# Mutating a nanobody against a DUF2493 protein

The target is a DUF2493 domain-containing protein from Eubacteriales, possibly one domain of a longer chain.

Target sequence: MKVAVIGSRHAGEETYNLILRQLPKGCSQIITGGACGVDALAKRAAAELGVKHTCIRPRYQRYGRSAPLVRNIDIVENADCVLAFWDGQSKGTRHALGCCIKLGKPFKIFLITRHPIRMPNFLQN

Starting nanobody: DVQLQESGGGLVQAGGSLRLSCAASGSISSLKVMGWWRQAPGKEREFVARINDYGRTRLADSVKGRFTISIDSAENTLALQMNRLKPEDTAVYYCFAMGVYDYWGQGTQVTVSS

Numbering is sequential along each chain, with no antibody scheme. All structures and binding outcomes here come from a prediction model; none has been measured.

The nanobody sits against a largely helical surface. In CDR1, K32 lies across target V70 and I73 and forms a salt bridge with D74, while V33 touches target L103. In CDR2, R50 pairs with target E77 and hydrogen-bonds to the L103 backbone, close to the positive K105. In CDR3, M98 rests against target I73, C99, K102 and L103, and D102 pairs with target K102.

Each trial is compared with the parent sequence, the best design up to that point.

## Trial 1: V100I/D102G

V100I/D102G is predicted to be strongly deleterious. In the parent, V100 grazes target S66, L69, V70 and H95, and D102 supplies the charge partner for target K102. Glycine removes that partner and loosens the backbone, a plausible cost, but the mutant cannot be placed reliably enough to check.

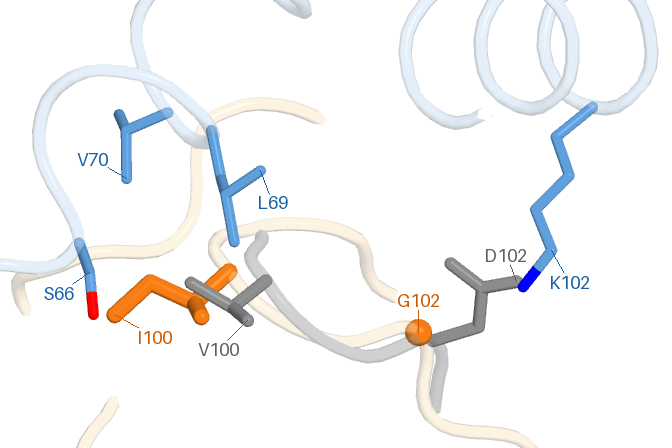
V100I/D102G near target S66, L69, V70 and K102, with old side chains gray, new ones orange and target residues blue. Dashes in these pictures mark polar contacts in a single prediction; the text follows the consensus of the predictions, so the two can differ.

## Trial 2: Y54L/G99L

With Y54L/G99L, predicted binding is essentially unchanged, so the parent stays. CDR2 position 54 gives up a slight contact with target R59. In CDR3, where G99 only brushes target I73, leucine reaches Y63 and V70. There is room for a hydrophobic side chain here, though the pair brings no net gain.

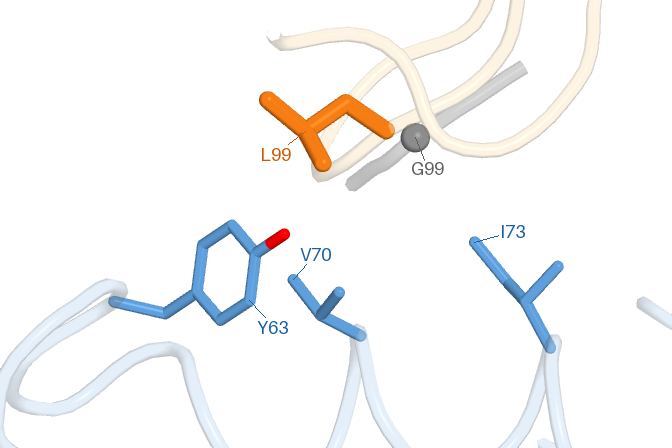
G99L beside target Y63, V70 and I73.

## Trial 3: S29T/R56L

S29T/R56L is predicted to be neutral and is not kept. CDR1 position 29 stays peripheral, just reaching target R62. In CDR2, leucine removes a positive charge near target K2 and only skims E77, which suggests that this potential repulsion costs little.

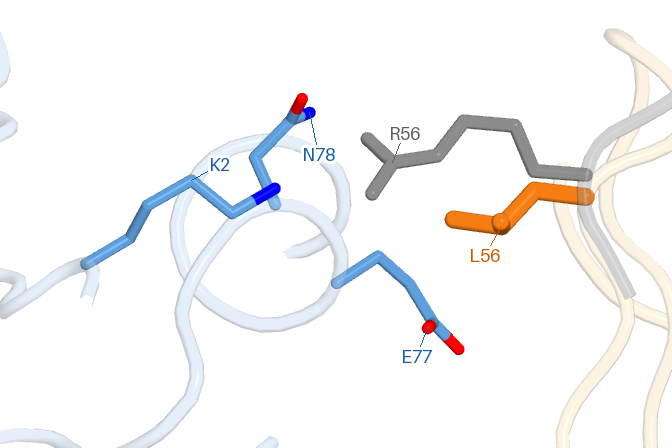
R56L with target K2, E77 and N78.

## Trial 4: L31F/Y54R

The L31F/Y54R mutant is predicted to bind better and becomes the parent sequence. Neither F31 in CDR1 nor R54 in CDR2 touches the target consistently. Elsewhere, framework W37 now meets target G104, and N52 gains a hydrogen bond to E77, while R50 loses its packing against that glutamate but keeps the salt bridge. The benefit may be indirect, through loop shape or seating, and cannot be assigned to either mutation.

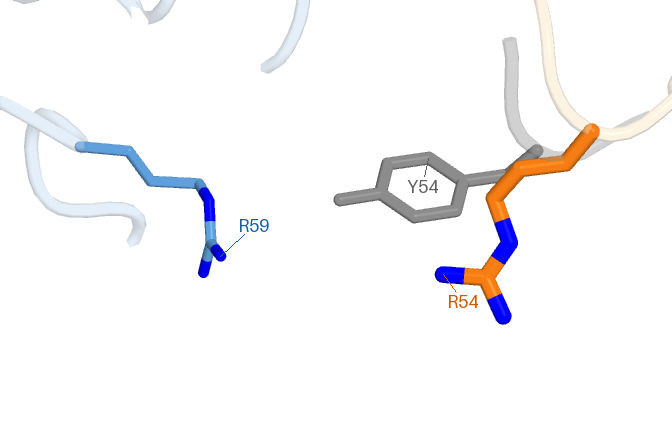
Y54R and target R59.

## Trial 5: K32N/G99M

Predicted binding is much weaker for K32N/G99M, and no dependable complex emerges. Lysine suits position 32 because its hydrocarbon stem covers target V70 and I73 while its amine reaches D74. Asparagine is short and uncharged. Since position 99 has already accepted leucine, K32N is the likelier culprit, though methionine may contribute.

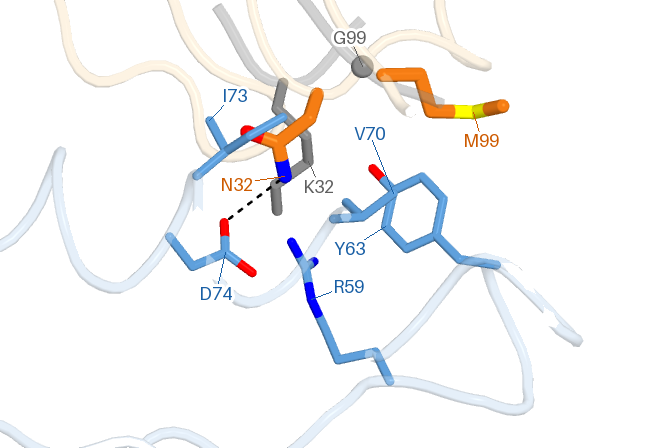
K32N/G99M with target R59, Y63, V70, I73 and D74.

## Trial 6: G99K/D102S

G99K/D102S is less likely to bind, by the model. Like the glycine, K99 makes only glancing contact with target V70 and I73. S102 hydrogen-bonds to target K102, but the salt bridge is gone. Binder V100 and Y101 pick up contacts around target L69 and H95, apparently too little to offset this and the loss of the W37–G104 and N52–E77 contacts.

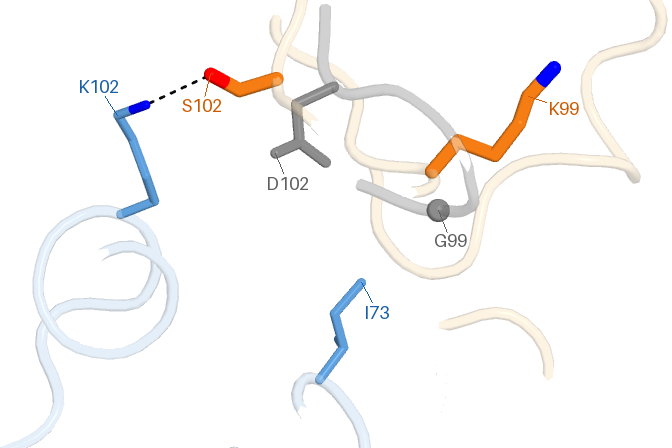
G99K/D102S near target I73 and K102.

## Trial 7: K32R/R54T

K32R/R54T is predicted to bind far worse. Arginine retains the lysine's contacts with target V70, I73 and D74, but brings positive charge close to R59. T54, like R54, has no stable partner, and the binder's W37–G104 and N52–E77 contacts disappear. Either repulsion at position 32 or an indirect effect of position 54 could be responsible.

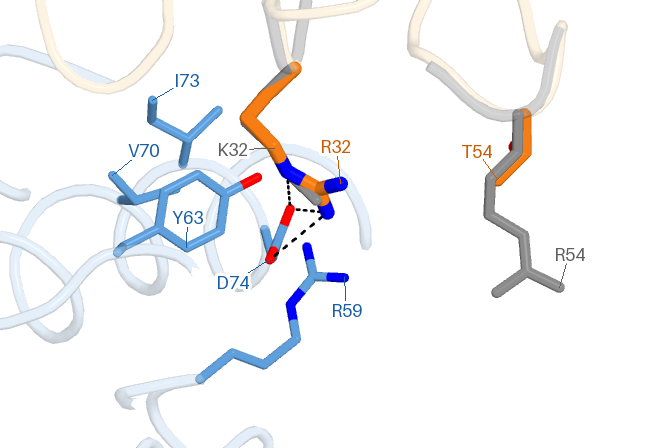
K32R/R54T with target R59, Y63, V70, I73 and D74.

## Trial 8: V100Y/D102Q

For V100Y/D102Q, the predicted effect is severely deleterious, with no credible binding mode. The parent's V100 rests on target S66, where a tyrosine ring may be too large. Glutamine at 102 can hydrogen-bond but has no charge to offer target K102. The two effects cannot be separated.

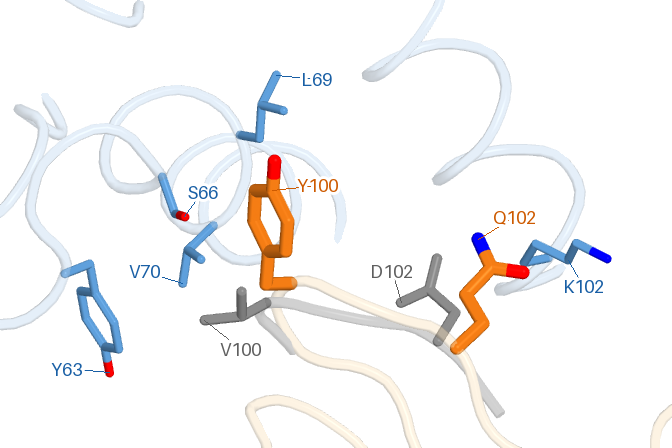
V100Y/D102Q near target Y63, S66, L69, V70 and K102.

## Trial 9: R56K/D102W

R56K/D102W weakens predicted binding. K56 leaves a positive charge near target K2, much as before. W102 spreads over target H95, G98, C99 and K102 at the expense of the salt bridge, and the W37–G104 and N52–E77 contacts are lost. More covered surface seems a poor substitute for the charge pair.

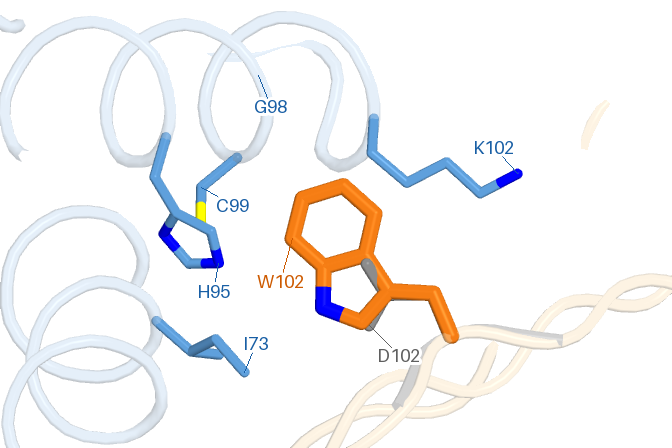
D102W with target I73, H95, G98, C99 and K102.

## Trial 10: N52T/G99N

The model makes N52T/G99N much less likely to bind, and gives it no reliable placement. N52 in CDR2 hydrogen-bonds to target E77 in the parent, and the shorter, branched threonine may not reach it. Asparagine at 99 would also put a polar group near the hydrophobic target V70 and I73.

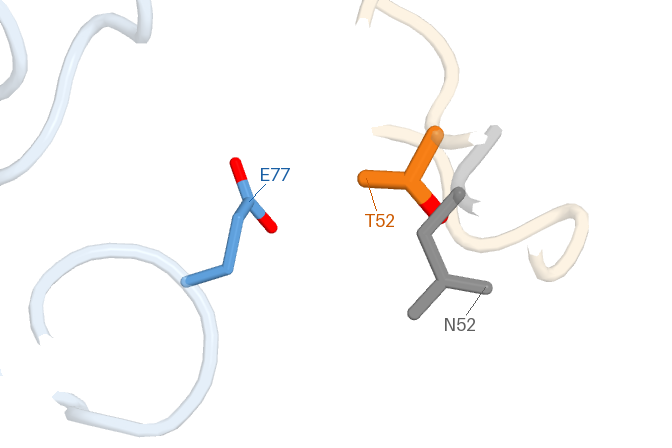
N52T and target E77.

## Trial 11: R58K/D102H

R58K/D102H is predicted to bind much worse, and its position on the target is uncertain. Lysine preserves the positive charge of R58, a CDR2 residue near target K105. Histidine is the more drastic change, since it cannot replace aspartate's negative charge opposite target K102, and is therefore the more probable cause.

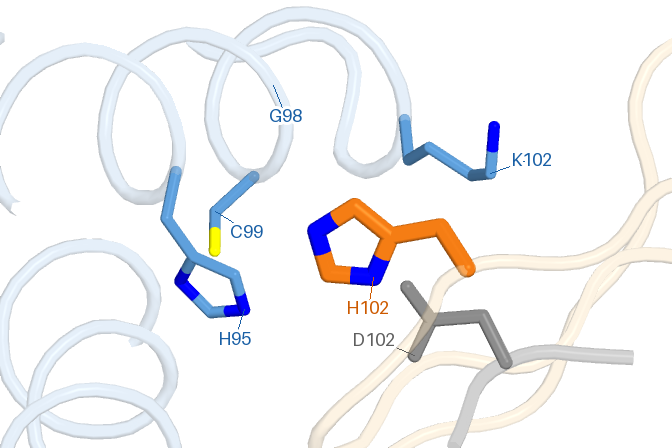
D102H near target H95, G98, C99 and K102.

## Trial 12: K32Y/F96D

Predicted binding falls sharply with K32Y/F96D, leaving no trustworthy complex to inspect. Tyrosine cannot reproduce the salt bridge from K32 to target D74. F96, at the base of CDR3, lightly contacts target K102 and L103, and a carboxylate there could be costly beside the leucine or could disturb the nanobody itself.

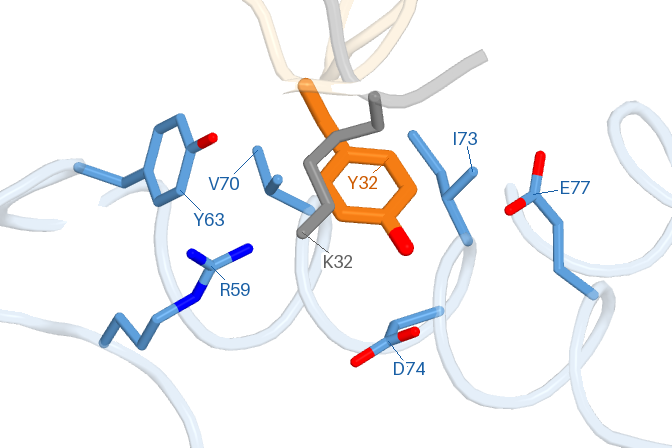
K32Y with target R59, Y63, V70, I73, D74 and E77.

## Trial 13: N52R/F96L

N52R/F96L is predicted to be deleterious. Locally both changes look reasonable: R52 turns the hydrogen bond to target E77 into a salt bridge, and L96 settles against target K102. The surroundings rearrange, however. Binder W37 moves from target G104 to I101, and R58 takes over from R50 in bonding to the L103 backbone. These contacts do not clearly explain the decline.

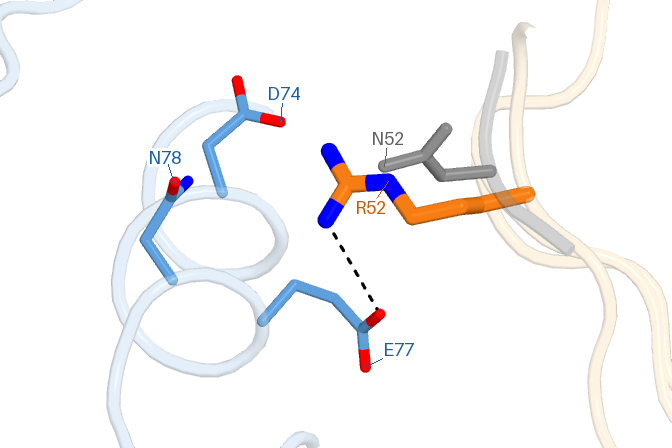
N52R with target D74, E77 and N78.

## Trial 14: K32R/R58Y

K32R/R58Y gives far weaker predicted binding. R32 keeps the lysine's contacts and adds a hydrogen bond to target Y63, but again approaches R59. Y58 removes a like charge near target K105 without finding a partner, and binder W37 leaves target G104. The recurrence casts suspicion on R32.

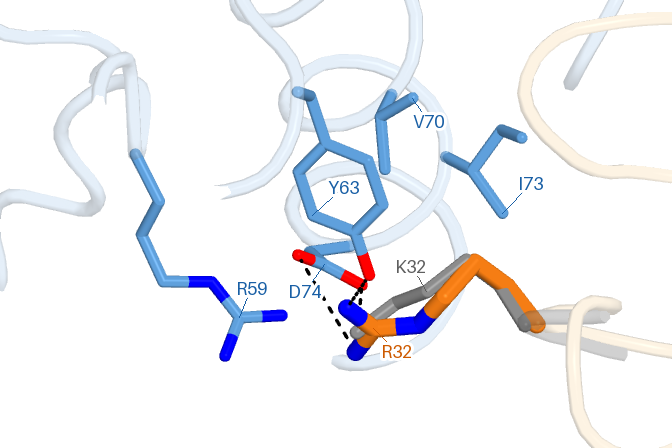
K32R beside target R59, Y63, V70, I73 and D74.

## Trial 15: K32R/D53N

K32R/D53N is predicted to be strongly deleterious. CDR2 position 53 has no lasting target contact before or after, and binder W37 shifts from target G104 to I101. R32 once more pairs with target D74 while sitting near R59. It has now fared badly with three different companion mutations, suggesting that this site distinguishes arginine from lysine, perhaps through repulsion or bulk.

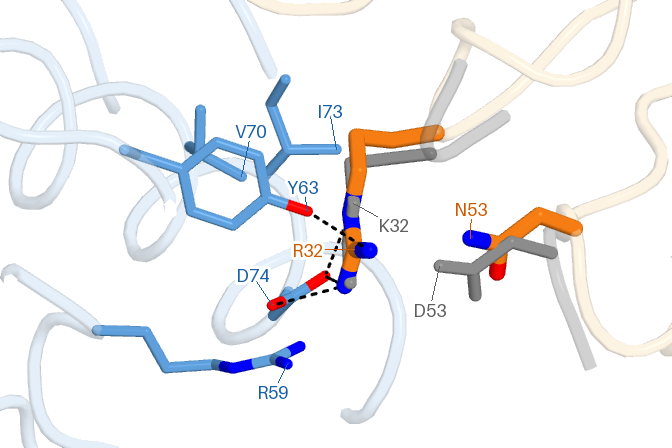
K32R/D53N with target R59, Y63, V70, I73 and D74.

## Trial 16: R56Q/D102Y

The R56Q/D102Y mutant is predicted to bind considerably worse. Q56 removes the charge near target K2 and makes no regular contact. Y102 hydrogen-bonds to target H95 and leans on K102, but the salt bridge goes, as does the bond from binder N52 to target E77. Position 56 tolerated losing its charge earlier, so the missing aspartate is the better explanation.

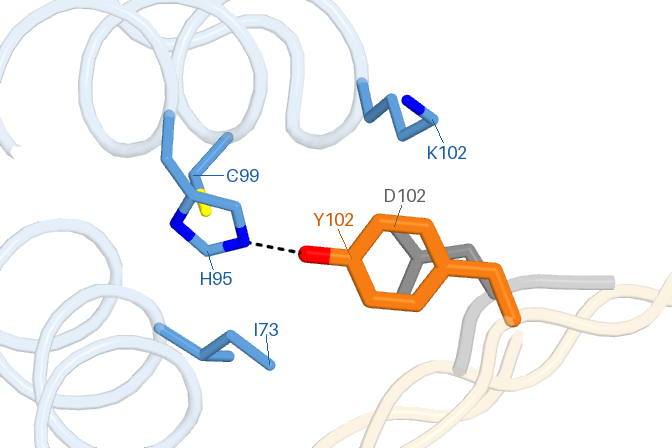
D102Y near target I73, H95, C99 and K102.

## Trial 17: R50Y/M98I

R50Y/M98I is predicted to be strongly beneficial and becomes the parent sequence. R50 paired with target E77 but held a positive charge next to K105. Neutral Y50 hydrogen-bonds to both and lays its ring against them and L103. The bond from R50 to the target L103 backbone is lost, but binder R58 now bonds to the backbone at L103 and G104, while W37 leaves G104.

In CDR3, the more compact I98 keeps the methionine's contacts with target I73 and L103 and gives up C99 and K102. Relieved repulsion and a snugger hydrophobic fit are both plausible, and neither mutation can take sole credit.

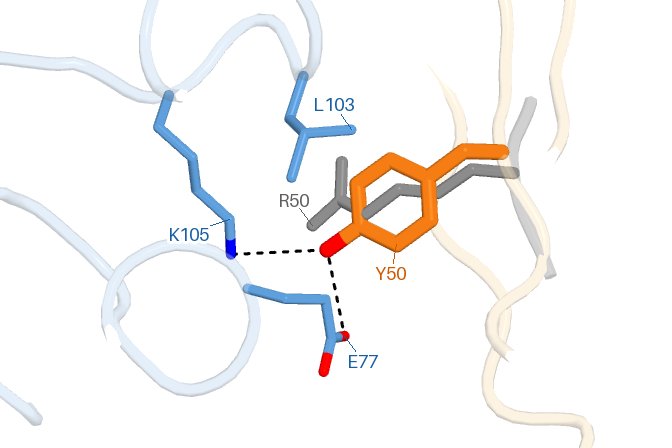
R50Y with target E77, L103 and K105.

## Trial 18: V33I/N52Q

With V33I/N52Q, predicted binding is much weaker. Each mutation adds just one carbon. I33 extends beyond target L103 to I73 and E77, whereas Q52 loses the asparagine's hydrogen bond and hardly reaches E77. Binder Y50 also stops packing against target K105. The region around E77 appears to have little tolerance for extra bulk.

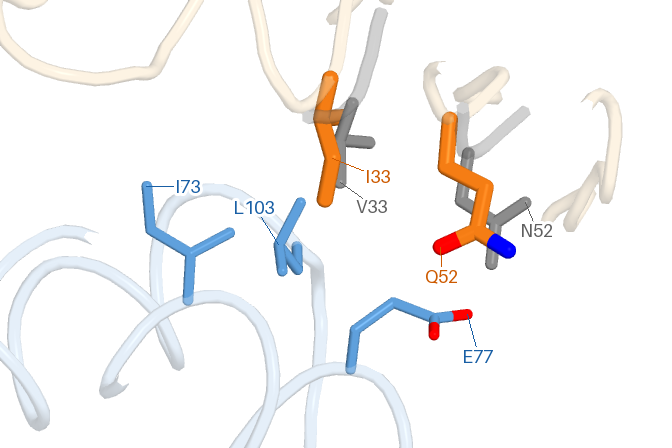
V33I/N52Q with target I73, E77 and L103.

## What the predictions favor

The best design is that of trial 17, carrying L31F/R50Y/Y54R/M98I. It is predicted to bind far better than the start, with a confidently modelled interface.

Final sequence: DVQLQESGGGLVQAGGSLRLSCAASGSISSFKVMGWWRQAPGKEREFVAYINDRGRTRLADSVKGRFTISIDSAENTLALQMNRLKPEDTAVYYCFAIGVYDYWGQGTQVTVSS

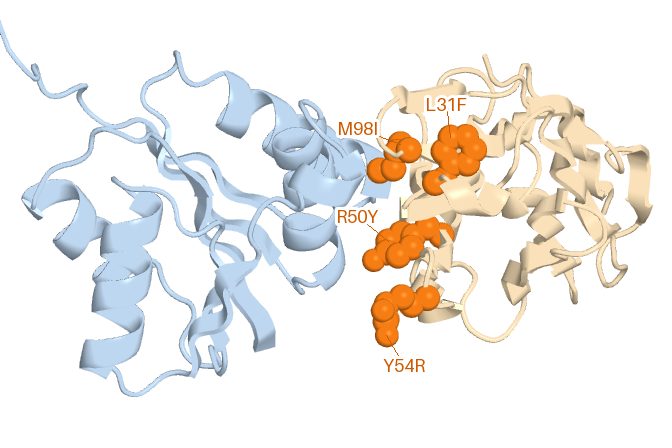
The final complex, with the target pale blue, the binder pale orange and side chains that differ from the start as orange spheres.

The predictions favor compact hydrophobic side chains over target I73 and L103, supplied by binder V33 and I98. Binder F47 and F96 also cover L103, W37 engages target K102, and V100 rests on target S66.

Around this core, they favor lysine at binder position 32, spanning target V70 and I73 to reach D74, and aspartate at 102, opposite target K102. Every variant replacing either is predicted to bind worse, although each carries a second mutation.

At target E77, they favor a neutral aromatic hydrogen-bonder at binder position 50, shared with target K105, and a short amide at 52. Binder R56 adds a salt bridge to E77 in the final complex, and R58 holds the target backbone at L103 and G104. F31 and R54 are retained without a direct binding role.

The changes to avoid, on these predictions, are arginine at 32, trading either the K32 or D102 salt bridge for more surface contact, and enlarging the side chains at 33 and 52 together.